# Mutating a nanobody against BUD32

A helical tyrosine stands out on the target, the EKC/KEOPS complex subunit BUD32 from leotiomyceta. The starting nanobody surrounds it with aromatic, aliphatic and basic side chains. All structures and binding outcomes here are computed predictions, and none comes from an assay.

Target: MSMTLLGRGANGTVYQLTPFIAVKIARTGPYEEIDHLHEQKVFELLEEQDRIPFLIESFYRTPLSTFLELADEGSVAQHLNRYQERLGPQVLRVTEHLEPLTIRRWMAQLCLAAAGLERIGLTHGDIRPHNMLLDKEWDLKLSDFDRAIGMGEDIPVLTEPFGRRLHDGEDGVSGTYGKSGAHTETFAIGSVFYTLLRGHEPYETERWGRDHDIILMDKFENK

Starting binder: QVQLVETGGGLVQAGGSLRLSCVASGGNFDVAVMGWFRQAPGKERDFVAGIIFSNGKKYYQDSVKGRFTISRDNAKNTVYLQMNSLKPEDTAVYYCKARVVLLTPLNLIIRVWGRGTLVTVSS

Numbering is sequential along each chain, with no antibody scheme. Each mutant is compared with the parent, the best design so far.

## 1. Leucines in place of Gly50 and Ile110

The paired leucine mutations severely compromise predicted affinity. In the parent, CDR2 Gly50 grazes target Pro30 and CDR3 Ile110 grazes target Ile149. The mutant has no reliable pose, so its contacts are unknown. Added bulk at position 50 may crowd the interface, but the two effects cannot be separated.

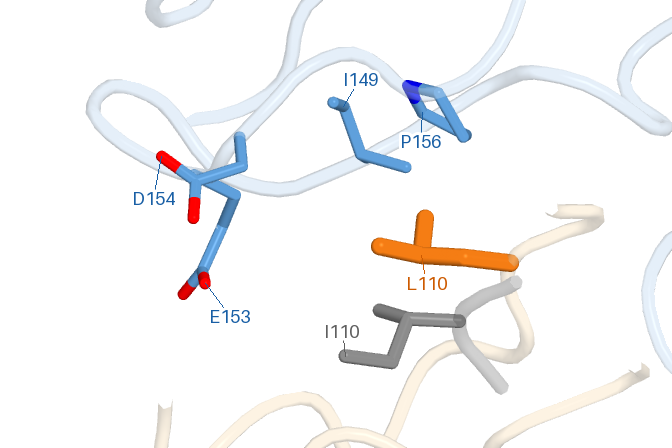
Leucine (orange) in place of binder Ile110 (gray), with target Ile149, Glu153, Asp154 and Pro156 (blue). Here and below, any dashes link polar atoms that lie close in one sampled model; the text counts only contacts that most of the models share.

## 2. Tyrosine in place of Leu106

With tyrosine at position 106, predicted binding weakens. The parent's CDR3 leucine makes a hydrophobic contact with target Leu45, while the mutant's placement is uncertain. A larger, rigid ring with a polar tip probably fits this patch less well.

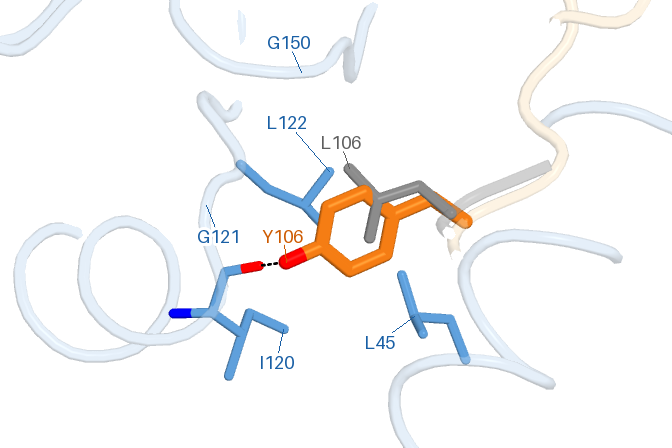
Tyrosine in place of Leu106, with target Leu45, Ile120, Gly121, Leu122 and Gly150.

## 3. Tyrosine in place of Gly50

When tyrosine replaces Gly50, modelled binding is greatly weakened and no dependable pose emerges. Glycine already skims target Pro30, so there is probably little room for a side chain.

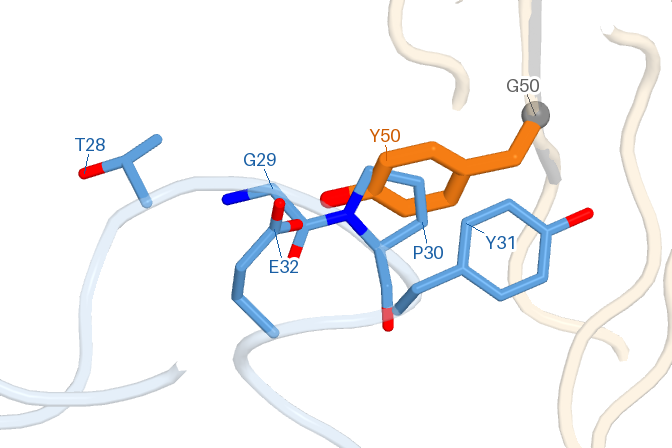
Tyrosine in place of Gly50, overlaid on the parent's pose, with target Thr28 through Glu32.

## 4. Isoleucine in place of Gly35

Following substitution of isoleucine for Gly35, the complex shows sharply impaired predicted binding. This CDR1 glycine forms a backbone hydrogen bond with target Tyr31. The mutant cannot be placed with confidence, plausibly because a branched side chain occupies space the tyrosine needs.

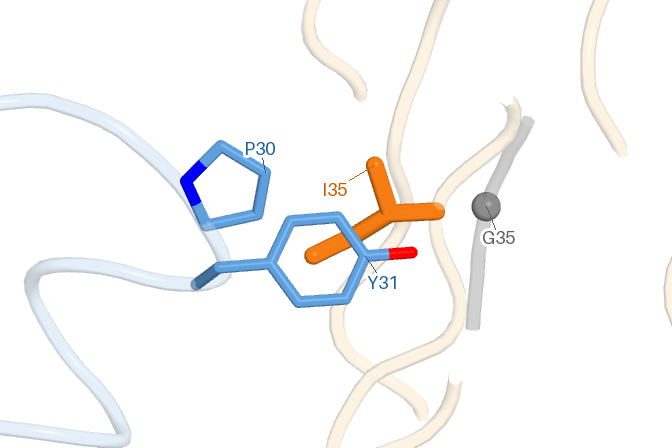
Isoleucine in place of Gly35, overlaid on the parent's pose, with target Pro30 and Tyr31.

## 5. Histidine in place of Lys57, phenylalanine in place of Tyr59

The predicted verdict on these CDR2 mutations is worsened binding, with an unresolved pose. Binder Lys57 has no persistent target contact, whereas Tyr59 rests against target Gly29 and Pro30 and hydrogen-bonds to Glu33. Phenylalanine lacks the hydroxyl for that bond, a likely cost, though the histidine may also contribute.

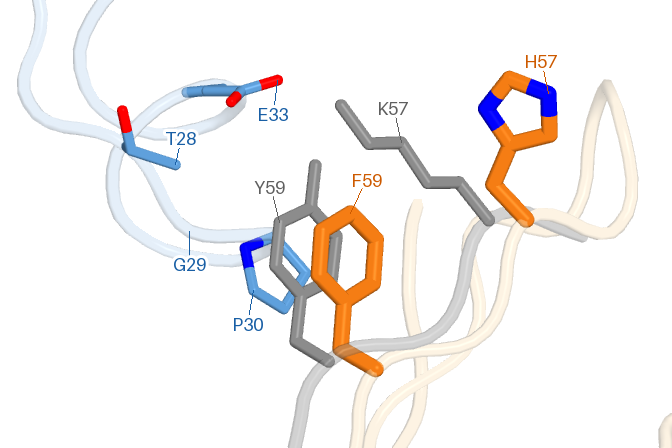
Phenylalanine in place of Tyr59 and histidine in place of Lys57, with target Thr28, Gly29, Pro30 and Glu33.

## 6. Arginine in place of Asn107

Here arginine replaces Asn107, and computed binding worsens. The CDR3 asparagine lightly touches target Lys41, and the mutant yields no trustworthy pose. Repulsion between two positive side chains is one possible reason.

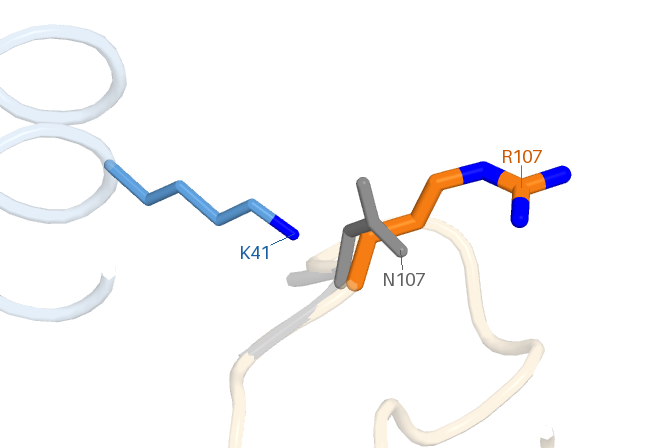
Arginine in place of Asn107, with target Lys41.

## 7. Arginine in place of Pro105

The arginine mutation at position 105 boosts predicted affinity. The CDR3 proline makes no lasting target contact, but arginine hydrogen-bonds to the backbone of target Ile120. A long hydrogen-bond donor suits an exposed carbonyl, and removing proline may also relax the loop. This mutant becomes the parent.

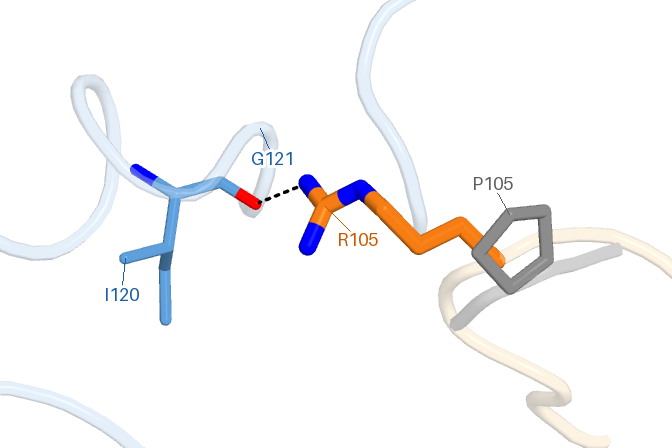
Arginine in place of Pro105, with target Ile120 and Gly121.

## 8. Phenylalanine in place of Gly50, methionine in place of Arg111

With phenylalanine at 50 and methionine at 111, predicted binding weakens greatly and the pose is indeterminate. In this parent, Gly50 brushes target Pro30 and CDR3 Arg111 lies against target Pro156. Since tyrosine alone at 50 is so costly, a similar ring could explain the loss, leaving methionine's effect unknown.

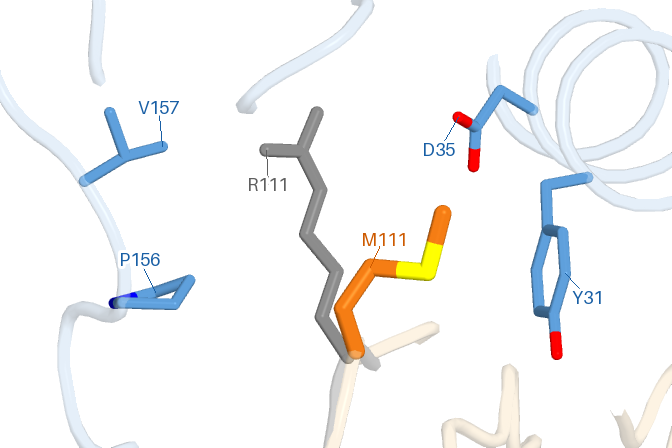
Methionine in place of Arg111, overlaid on the parent's pose, with target Tyr31, Asp35, Pro156 and Val157.

## 9. Arginine in place of Gly35, serine in place of Arg111

When arginine at 35 and serine at 111 enter the parent, expected binding falls steeply, with no credible pose. Arginine, like isoleucine, may obstruct the backbone hydrogen bond to target Tyr31. Serine may also be too short to reach target Pro156, but neither mutation is isolated.

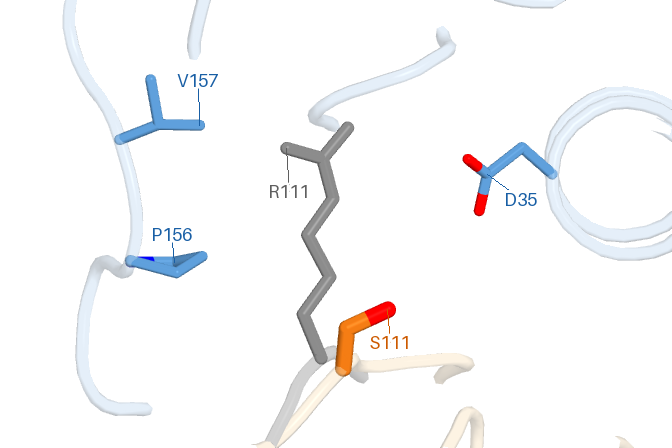
Serine in place of Arg111, overlaid on the parent's pose, with target Asp35, Pro156 and Val157.

## 10. Asparagine in place of Thr104

Following replacement of Thr104 by asparagine, the complex shows greatly improved predicted binding. The threonine has no consistent target contact, and asparagine only grazes target Glu153, which hardly explains the gain. However, binder Leu108 now also packs against target Lys41 and Val42, suggesting that CDR3 settles better against the helix. This mutant becomes the parent, retaining Arg105.

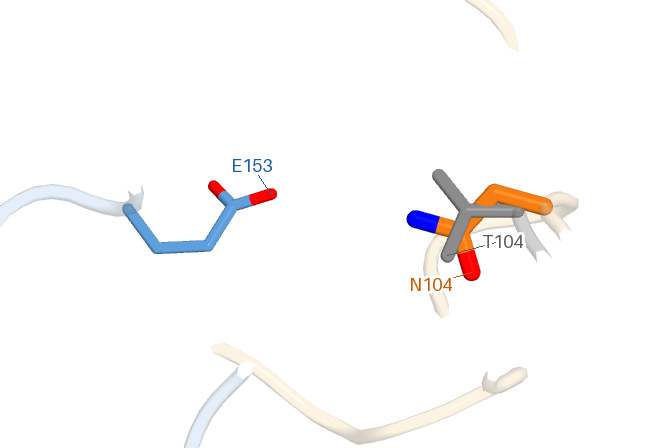
Asparagine in place of Thr104, with target Glu153.

## 11. Threonine in place of Tyr59

For threonine at position 59, the computed verdict is much worse binding. The mutant has no well-defined pose. Threonine keeps a hydroxyl, but is probably too short to reach target Glu33 or cover Gly29 and Pro30 as tyrosine does.

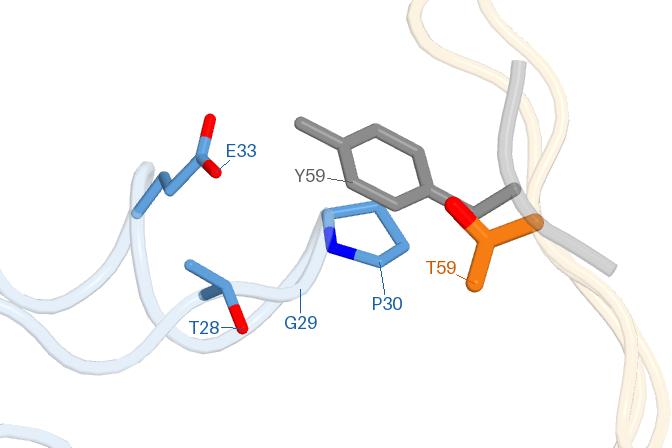
Threonine in place of Tyr59, with target Thr28, Gly29, Pro30 and Glu33.

## 12. Isoleucine in place of Tyr59

This mutant carries isoleucine at 59, and predicted binding worsens sharply, again without a reliable pose. Isoleucine offers neither a flat ring for target Gly29 and Pro30 nor a donor for Glu33. Together, the substitutions here suggest that ring and hydroxyl both matter.

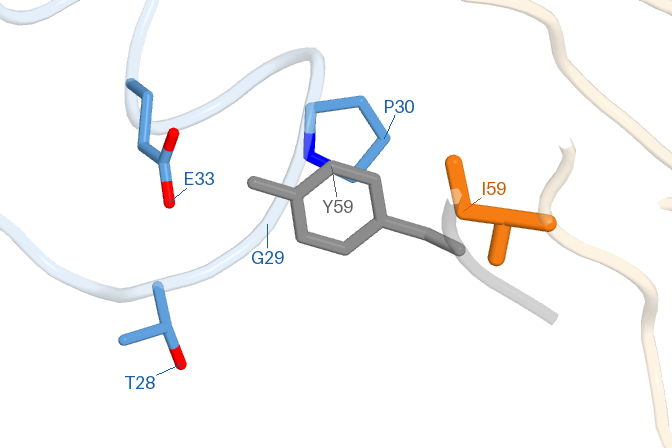
Isoleucine in place of Tyr59, with target Thr28, Gly29, Pro30 and Glu33.

## 13. Glutamate in place of Gly50

The glutamate mutation at position 50 severely compromises modelled affinity and leaves the pose uncertain. Burying a charge beside target Pro30 could be costly, but crowding better explains why aliphatic, aromatic and acidic replacements all fare badly.

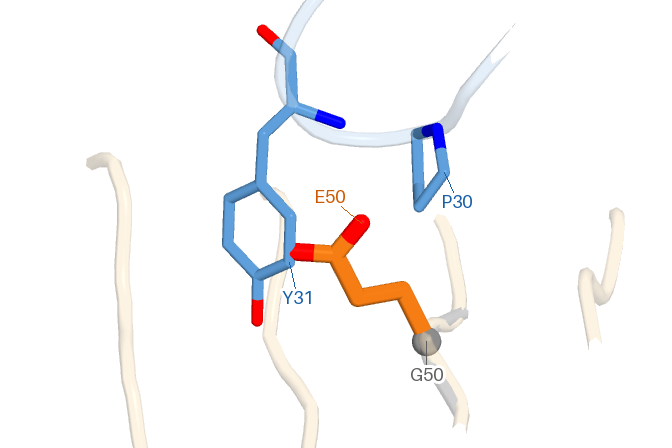
Glutamate in place of Gly50, overlaid on the parent's pose, with target Pro30 and Tyr31.

## 14. Alanine in place of Val33, glutamine in place of Ile110

With alanine at 33 and glutamine at 110, predicted binding improves. CDR1 Val33 contacts target Pro30, Tyr31 and Ile34, while alanine keeps only Pro30. Neither isoleucine nor glutamine at 110 engages the target steadily.

Elsewhere, binder Tyr59 gains packing against target Thr28, and binder Arg99 against target Asp35. Binder Leu108 loses target Ile149, and binder Ile109 loses target Leu37. The nanobody may seat slightly differently, but neither mutation can take sole credit. Both are kept.

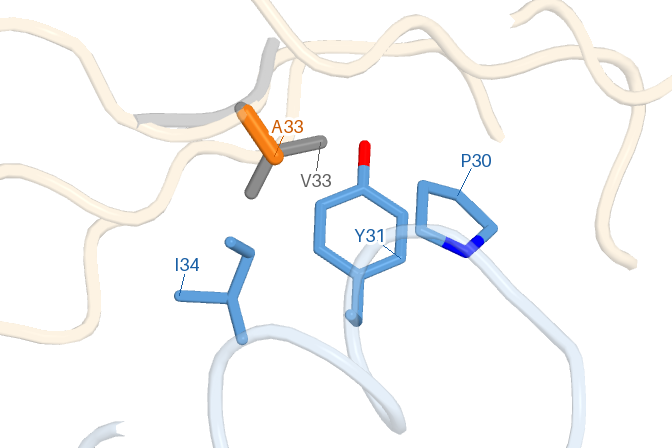
Alanine in place of Val33, with target Pro30, Tyr31 and Ile34.

## The best design

Mutant 14 is the best overall, carrying Ala33, Asn104, Arg105 and Gln110. Its predicted binding is far better than the starting nanobody's, and its interface is modelled with confidence.

Final binder: QVQLVETGGGLVQAGGSLRLSCVASGGNFDVAAMGWFRQAPGKERDFVAGIIFSNGKKYYQDSVKGRFTISRDNAKNTVYLQMNSLKPEDTAVYYCKARVVLLNRLNLIQRVWGRGTLVTVSS

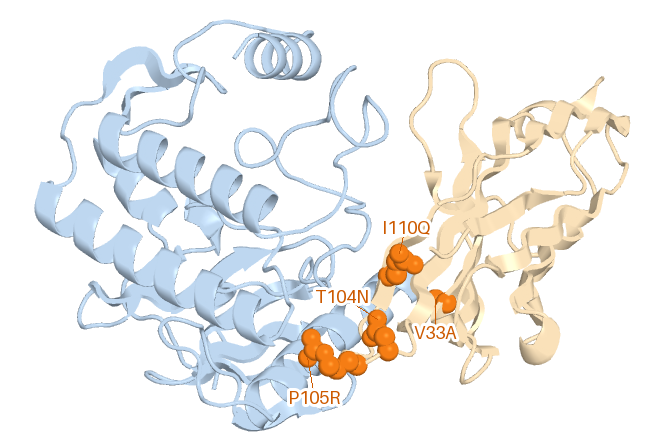
The whole final complex, with the target pale blue, the binder pale orange and side chains that differ from the start as orange spheres.

## What this target wants

The predictions favor a close fit around target Pro30 and Tyr31. Binder Phe37, Phe47 and Ile52 supply hydrophobic surface, Gly35 and Lys97 make backbone hydrogen bonds with Tyr31, and glycines at 35 and 50 appear to leave essential room. Position 59 favors tyrosine, whose ring covers target Thr28 through Pro30 while its hydroxyl reaches Glu33.

In CDR3, aliphatic Leu106, Leu108 and Ile109 cover the target helix from Ile34 to Leu45. Arg99 forms a salt bridge with target Asp35, while Arg105 and Arg111 hydrogen-bond to the backbones of target Ile120 and Asp146, respectively. Asparagine is favored at 104, probably indirectly, and Ala33 and Gln110 are supported only as a pair.

The predictions disfavor bulk at binder positions 35 and 50, shorter side chains at 59, tyrosine at 106, and arginine at 107 beside target Lys41.